User: The target is the HPt domain-containing protein from Hansschlegelia plantiphila.

Target sequence: MMSDTSDHGAARARLSDSIAGIRARFVEGFAERAHELSALAREAGQPDGASARQTLRLKLHNLVGSAPTIGLPALGLRITQIEAALASAPPGSLDARLANRLAGEIEALAQDRNVLRQSNQ

Starting minibinder: EEEEEFSEESEEELLELLEELKRKFGGKLRRFLRRFLESDDEDAEEEFEEEMGELLMDPEFQELFRAILEPAGIEPDEWGSAFLEFLFEDASD

Backbone model:
Amino acid sequence: MMSDTSDHGAARARLSDSIAGIRARFVEGFAERAHELSALAREAGQPDGASARQTLRLKLHNLVGSAPTIGLPALGLRITQIEAALASAPPGSLDARLANRLAGEIEALAQDRNVLRQSNQ
Amino acid sequence: EEEEEFSEESEEELLELLEELKRKFGGKLRRFLRRFLESDDEDAEEEFEEEMGELLMDPEFQELFRAILEPAGIEPDEWGSAFLEFLFEDASD
Repeated sequence: MMSDTSDHGAARARLSDSIAGIRARFVEGFAERAHELSALAREAGQPDGASARQTLRLKLHNLVGSAPTIGLPALGLRITQIEAALASAPPGSLDARLANRLAGEIEALAQDRNVLRQSNQ
Repeated sequence: EEEEEFSEESEEELLELLEELKRKFGGKLRRFLRRFLESDDEDAEEEFEEEMGELLMDPEFQELFRAILEPAGIEPDEWGSAFLEFLFEDASD
């Protein structure tokens, strides 16, 4: 095998290790992120909650893409389901019961080992 | 033939999106990736991981990246591998 191919394999392995490091750091910080998202969900359930709802939607949408890319596709799927529930709600602030349910679902993700570990990579 | 004919038009759209992705993010990525690959020190690795993590959370990057991957039929559980291929191809240019 040529030396370039050997260097290519070593470079790929280092890149893969770096992605795994990013994933580990993301997982370590996810409880705090989930707490922040959950707080946004509860704020979205207040009478003036439309702005918080918009912020929550954008952050969830971003996680739908970033989680699978760093090797957490199960988390990405769960976030997609929460985003869909948010999108299906009537415009404006969220109904308080829905807001509290989504907040609880987001907090539960931080405790779910199955969504916070790589499943196919 | 009907299905295959419009795939040329779709390919042009995907190539345009890829060019935009490389234009907006490729120079910064090449700089950090080259520094990472040429150095073994922990500071360079930490800097690369921090910058890469910020890229992966960037909404514009994610929109462009998914706009390429979804029409190509690449499922979310393959997006990590697709990202690695993007990084390596870009570094080779």

Advisor: All structures and binding effects discussed here are predicted by computation, not measured.

User: What does Pro76Ala/Asp77Trp/Phe83Trp do to the binder?

Advisor: It is computed to be strongly unfavorable, with no reliable binding pose. At the start, Pro76 touches target Pro68, Asp77 touches target Pro73, and Phe83 lies against target Ile19 and Thr69. Two bulky tryptophans may crowd this surface, but the edits cannot be judged separately.

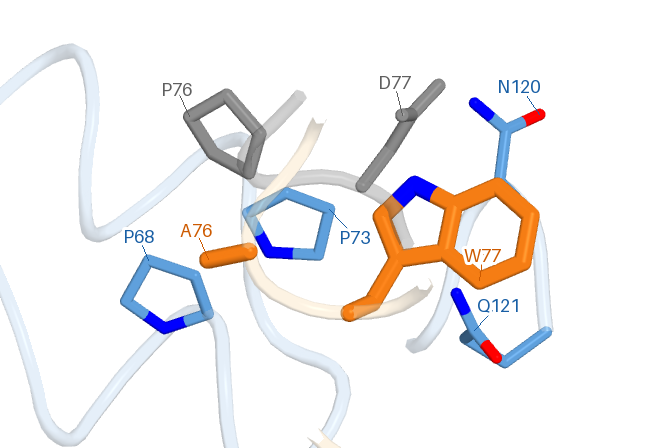
Asp77Trp and Pro76Ala near target Pro68 and Pro73, with old side chains gray, new ones orange and target residues blue. These views use one predicted model apiece and draw its polar contacts as dashes; some don't hold up in repeat predictions, and the text doesn't count them.

User: And Phe36Leu/Gly80Lys/Leu84Ile?

Advisor: This mutant comes out ahead in the prediction and becomes the baseline. In the binder's fifth helix, Gly80 hardly reaches the target, whereas Lys80 lies against target Ile19 and Thr69. Its long carbon chain may add enough packing to offset the like charge of target Arg23 nearby. Leu36 gives up target Leu15 and Ile84 gives up target Ser16, and no edit can be credited alone.

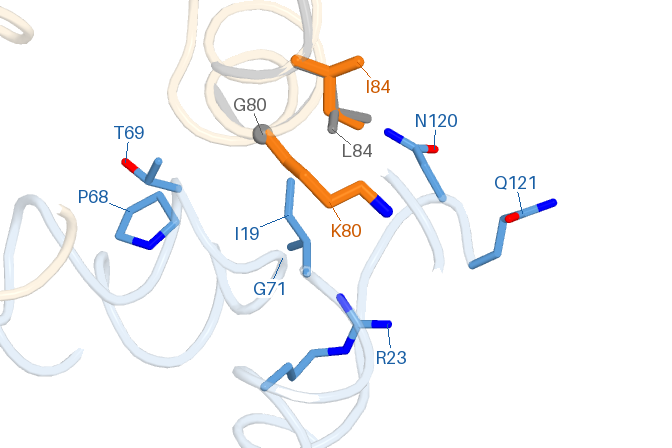
Gly80Lys and Leu84Ile with target Ile19, Arg23 and Thr69.

User: What about Phe88Leu?

Advisor: It outperforms the baseline in silico by a wide margin and is carried forward. Phe88 touches target His8 and Ala11, while Leu88 rests on Ala11, Arg12 and Leu15. Binder Ile84 also gains target Ser16. The smaller side chain probably lets the fifth helix sit more snugly.

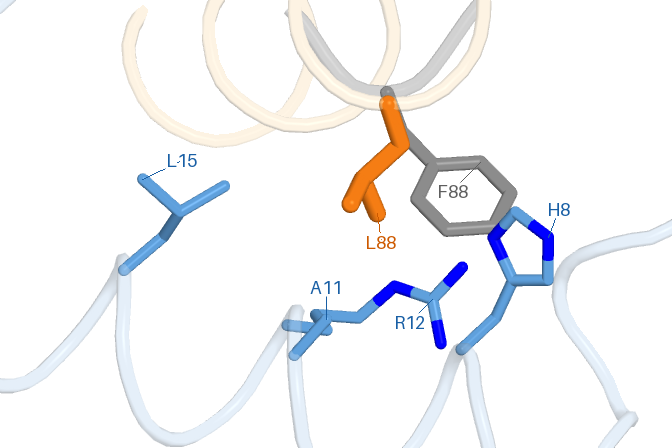
Phe88Leu among target His8, Ala11, Arg12 and Leu15.

User: How does Leu56Phe fare?

Advisor: It scores far below the baseline, and no dependable pose emerges. Leu56, in the binder's third helix, rests against target Ile70. Phenylalanine is also hydrophobic, so its size and rigid ring are the likely problem.

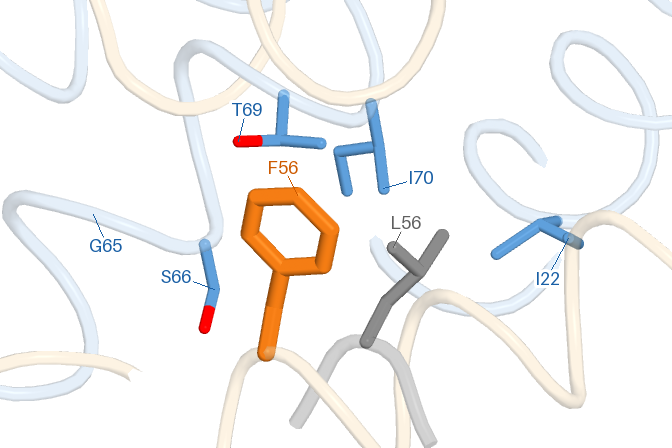
Leu56Phe beside target Ile22, Thr69 and Ile70.

User: What happens with Glu45Ser/Glu50Pro/Pro76Phe?

Advisor: The prediction puts it far behind, without a trustworthy pose. The edits remove Glu45's salt bridge to target Arg14, put proline in the third helix where Glu50 grazes target Arg25, and replace Pro76 against target Pro68 with a large ring. Proline could disrupt that helix, though any of these might contribute.

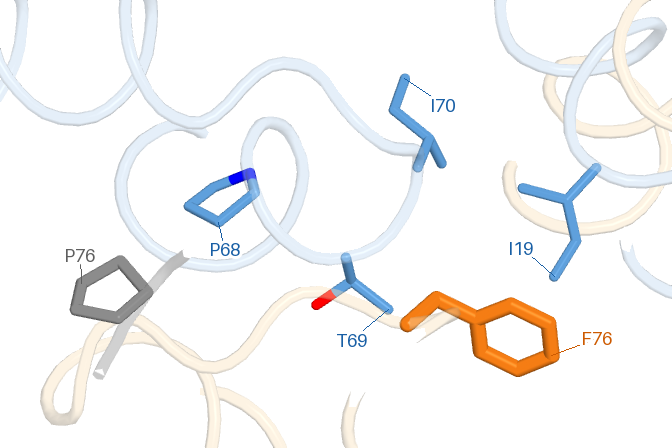
Pro76Phe near target Pro68 and Thr69.

User: And Met57Glu?

Advisor: This edit is computed to be highly unfavorable, leaving the pose uncertain. Met57 contacts target Phe26 and Ser66, and its backbone hydrogen-bonds to target Asn62. Glutamate could still offer that backbone bond, so the likelier cost is a charge in a spot suited to a nonpolar side chain.

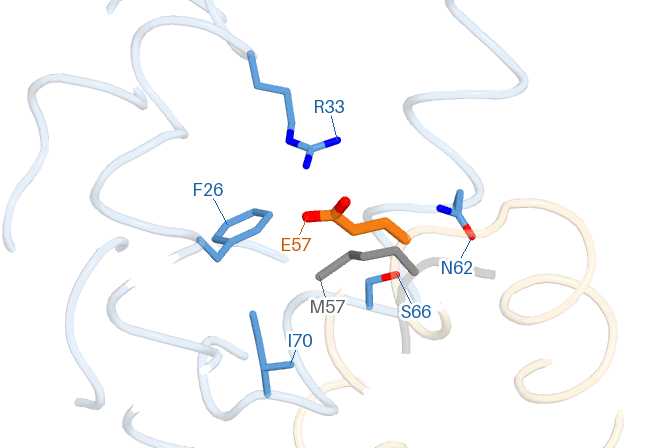
Met57Glu with target Phe26, Asn62 and Ser66.

User: What about Glu45Arg/Met57Phe/Lys80Arg?

Advisor: It scores about level with the baseline, which stays. Phe57 preserves methionine's contacts, consistent with a nonpolar preference. Arg80 keeps target Ile19, loses Thr69 and adds a hydrogen bond to Ser16. Arg45 swaps the salt bridge with target Arg14 for a like-charge encounter, so that bridge seems dispensable here, although gains and losses may cancel.

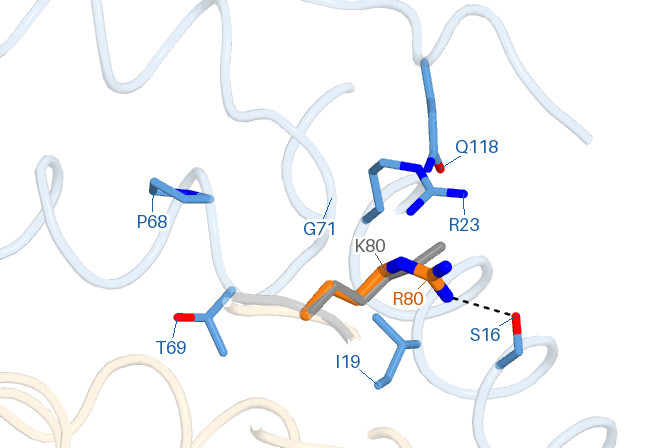
Lys80Arg near target Ser16, Ile19 and Gly71.

User: How does Glu49Arg/Leu56Pro/Phe65His compare?

Advisor: It underperforms badly in silico and yields no credible pose. Glu49 lies along target Ser18, Gly21 and Ile22 and pairs with target Arg25, which arginine would be expected to repel. Proline may distort the helix where Leu56 meets target Ile70, while Phe65 only brushes target Thr69. Their separate effects are unknown.

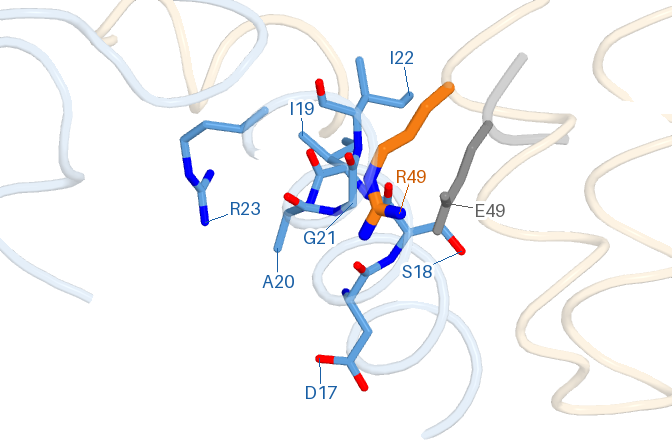
Glu49Arg beside target Ser18, Gly21 and Ile22.

User: And Leu37Glu/Glu63Met/Ser92Arg?

Advisor: This mutant comes out far behind in the prediction, with its placement unresolved. Glutamate puts a charge where Leu37 packs against target Ala11 and Arg14, and methionine cannot reproduce Glu63's hydrogen bond to target His61. Ser92 scarcely meets target Met2 and His8, so the other edits are more obvious suspects, though neither is isolated.

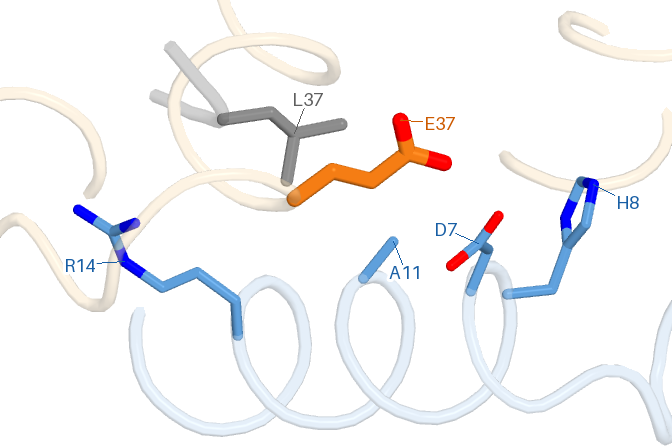
Leu37Glu near target Ala11 and Arg14.

User: What does Asp40Gly do?

Advisor: It scores far below the baseline. Asp40, in a binder loop, forms a salt bridge with target Arg14, whereas Gly40 makes no lasting contact. The pose shifts, binder Leu36 and Ser39 lose their backbone hydrogen bonds to Arg14, and binder Phe48 leaves target Ser18. Glycine's flexibility may loosen the loop, so the lost charge need not be the cause.

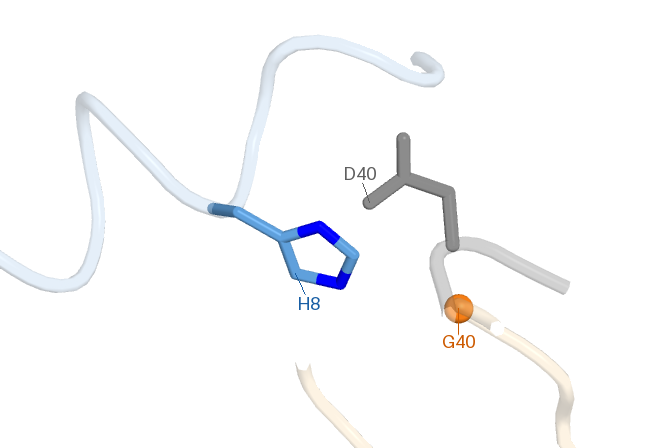
Asp40Gly, shown with target His8.

User: What about Leu36Phe/Asp40Glu/Leu56Ile?

Advisor: The combination is computed to be favorable and becomes the baseline. Leu56 touches only target Ile70, but Ile56 also reaches Ser66 and Thr69, suggesting that its branched shape fits well. Phe36 makes the same contacts as Leu36, and Glu40 only grazes target Arg14, so a salt bridge there is not required.

Elsewhere, binder Met52 gains target Ser18 and Ile19, and binder Gln62 hydrogen-bonds to target Thr69, while binder Phe48 and Leu88 lose target Ser18 and Ala11, respectively. The credit belongs to the set.

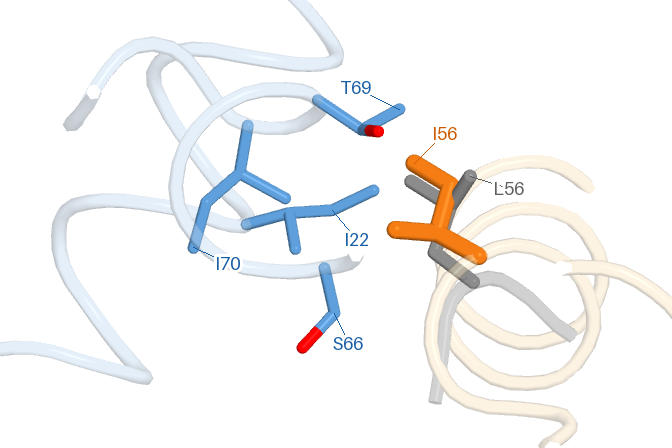
Leu56Ile with target Ser66, Thr69 and Ile70.

User: How does Ile56Leu/Asp77Ser/Ser92Asp do?

Advisor: It falls far behind in the prediction, with no convincing pose. The edits alter Ile56's fit against target Ser66, Thr69 and Ile70, shorten the side chain touching target Pro73, and add charge at position 92, which has no stable target contact. Earlier baselines tolerate Leu56, so the contacts do not readily explain so large a drop.

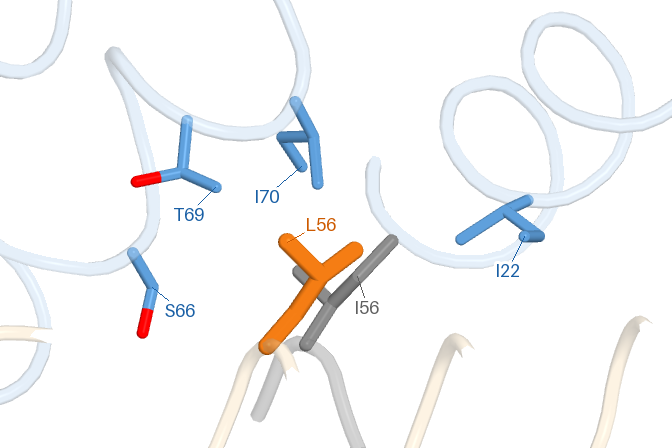
Ile56Leu near target Ile22, Ser66, Thr69 and Ile70.

User: And Glu45Val/Ile56Leu/Met57Glu?

Advisor: In silico it greatly underperforms the baseline and lacks a reliable pose. Val45 cannot pair with target Arg14, and Ile56's packing is altered. Glu57 brings charge to where methionine now meets target Ser66 and Ile70. It is the leading suspect, since that edit alone is strongly unfavorable in an earlier baseline.

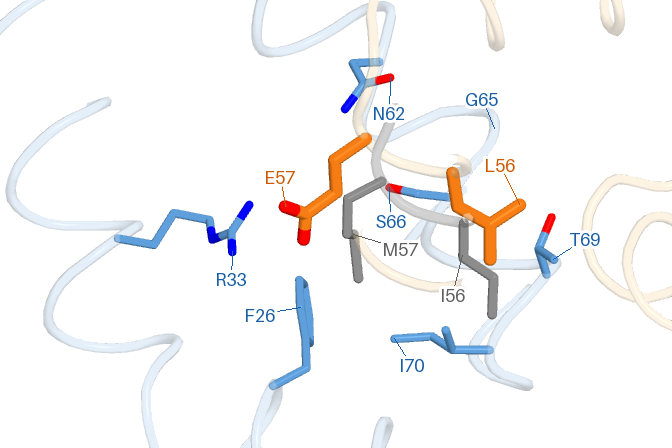
Met57Glu and Ile56Leu near target Phe26, Ser66 and Ile70.

User: What about Leu33Thr/Phe36Leu/Glu85Asp?

Advisor: The computed effect is roughly neutral, so the baseline stands. Thr33, like leucine, just brushes target Leu15. Leu36 loses Leu15 but keeps its backbone bond to target Arg14, and Asp85 preserves the salt bridge to target Arg12. Added packing by binder Leu37, Phe48 and Leu88 may balance Met52's loss of target Ser18 and Ile19.

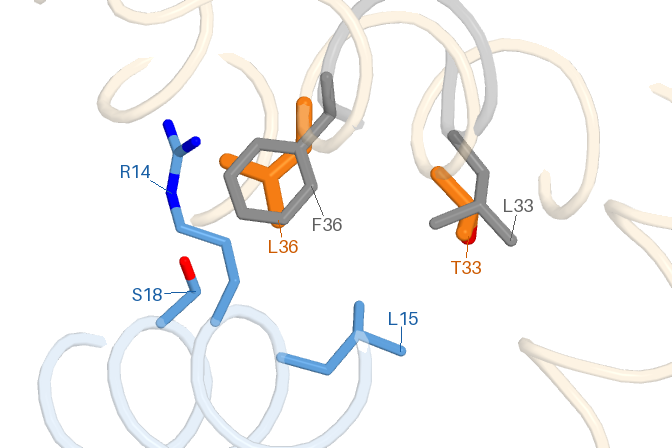
Phe36Leu and Leu33Thr beside target Arg14 and Leu15.

User: How does Asp58Glu/Arg66Ala/Glu85Gln fare?

Advisor: It is computed to be very unfavorable, and the pose becomes doubtful. Arg66, in the binder's fourth helix, hydrogen-bonds to target His61, including its backbone, and lies against target Gly65. Alanine is too short to replace it. Neutral Gln85 forfeits the salt bridge to target Arg12, while Asp58 has little contact with target Asn62 to lose. Either polar anchor, or both, could matter.

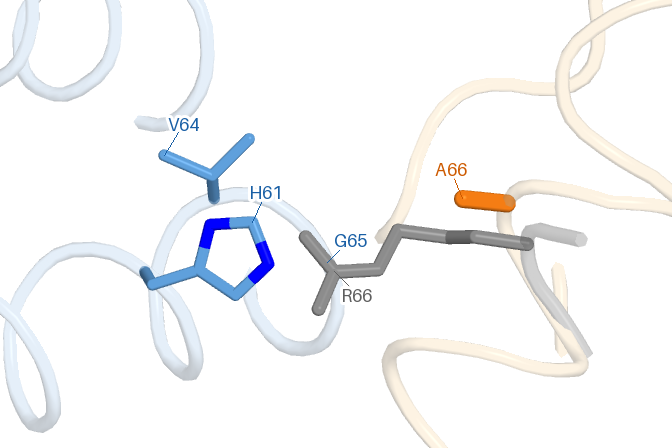
Arg66Ala with target His61, Val64 and Gly65.

User: And Leu33Ala/Ser39Asp/Leu88Ile?

Advisor: This mutant scores far below the baseline. Ala33 loses a marginal contact with target Leu15, Asp39 trades a backbone bond to target Arg14 for a salt bridge, and Ile88 adds target His8 and Ala11 to its contacts. However, binder Glu45 loses its bridge to Arg14, Glu49 leaves target Ile22, and Met52 leaves target Ser18. The local gains may come at the expense of the third helix's fit.

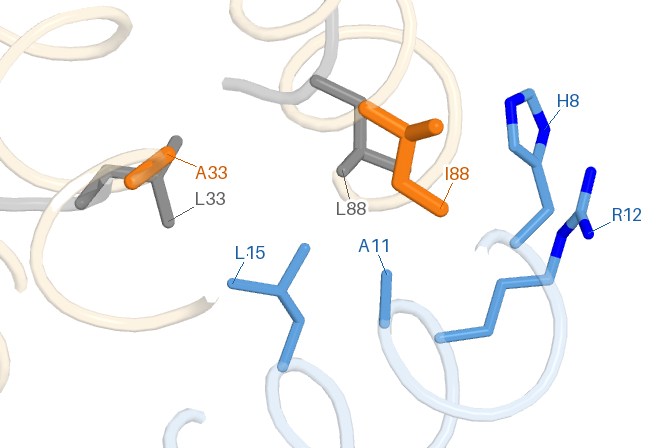
Leu88Ile and Leu33Ala near target His8, Ala11, Arg12 and Leu15.

User: What does Leu33Met/Glu40Leu/Phe65Leu do?

Advisor: It comes out about even in the prediction and is not adopted. Met33 and Leu40 turn glancing contacts into packing against target Leu15 and Arg14, respectively, while Leu65 still only skims target Thr69. Binder Gln62 gains a bond to the backbone of target Ser66, but binder Leu37 and Met52 lose packing, perhaps cancelling the gains. Position 40 appears not to need a charge.

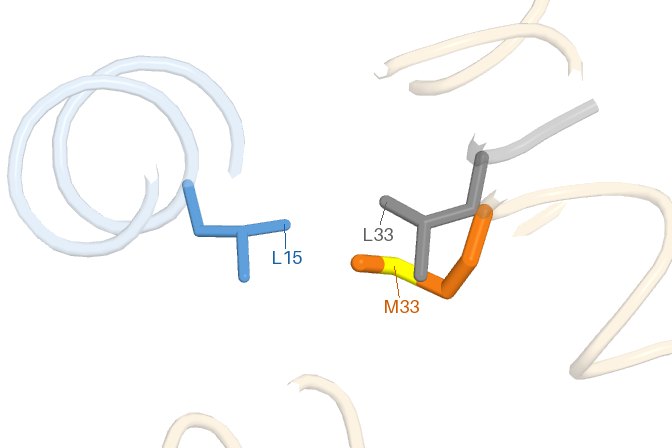
Leu33Met beside target Leu15.

User: Which design is best overall, and what does this target want?

Advisor: The best is the baseline reached with Leu36Phe/Asp40Glu/Leu56Ile. It differs from the start by Asp40Glu/Leu56Ile/Gly80Lys/Ile84 in place of Leu84 and by Phe88Leu, and it scores far above the start, with a confidently predicted interface.

Final sequence: EEEEEFSEESEEELLELLEELKRKFGGKLRRFLRRFLESEDEDAEEEFEEEMGELIMDPEFQELFRAILEPAGIEPDEWKSAFIEFLLEDASD

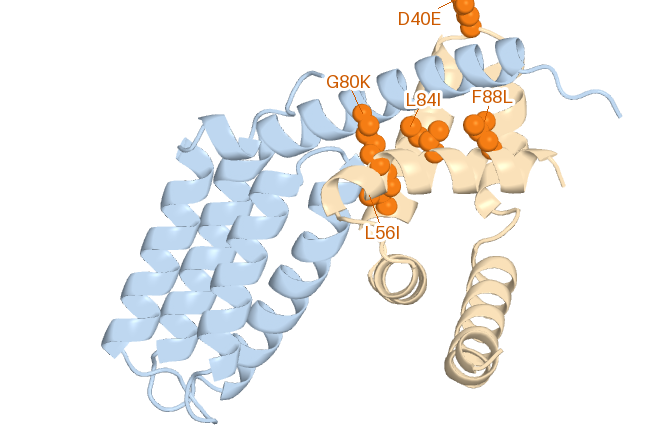
The whole final complex, with the target pale blue, the binder pale orange and side chains that differ from the start as orange spheres.

The predictions favor well-fitted nonpolar side chains against target Leu15, Ile19, Ile22, Thr69 and Ile70. Binder Leu88 has the clearest support, alongside packing from Met52, Ile84 and Leu87. Position 56 suits isoleucine or leucine, position 57 methionine or phenylalanine, and position 80 a long lysine or arginine. Binder Pro76 and Trp79 cover target Pro68.

Around this core, the best model pairs binder Glu49 with target Arg25 and an acidic residue 85 with target Arg12. Binder Glu63 and Arg66 hydrogen-bond to target His61, and the backbones of binder residues 36 and 39 hold target Arg14. These polar contacts look worth keeping, though none is tested alone.

The predictions argue most directly against phenylalanine at binder positions 56 and 88, glutamate at 57 and glycine at 40. Prolines in the third helix and extra bulk at 76, 77 and 83 also look risky, but appear only alongside other edits.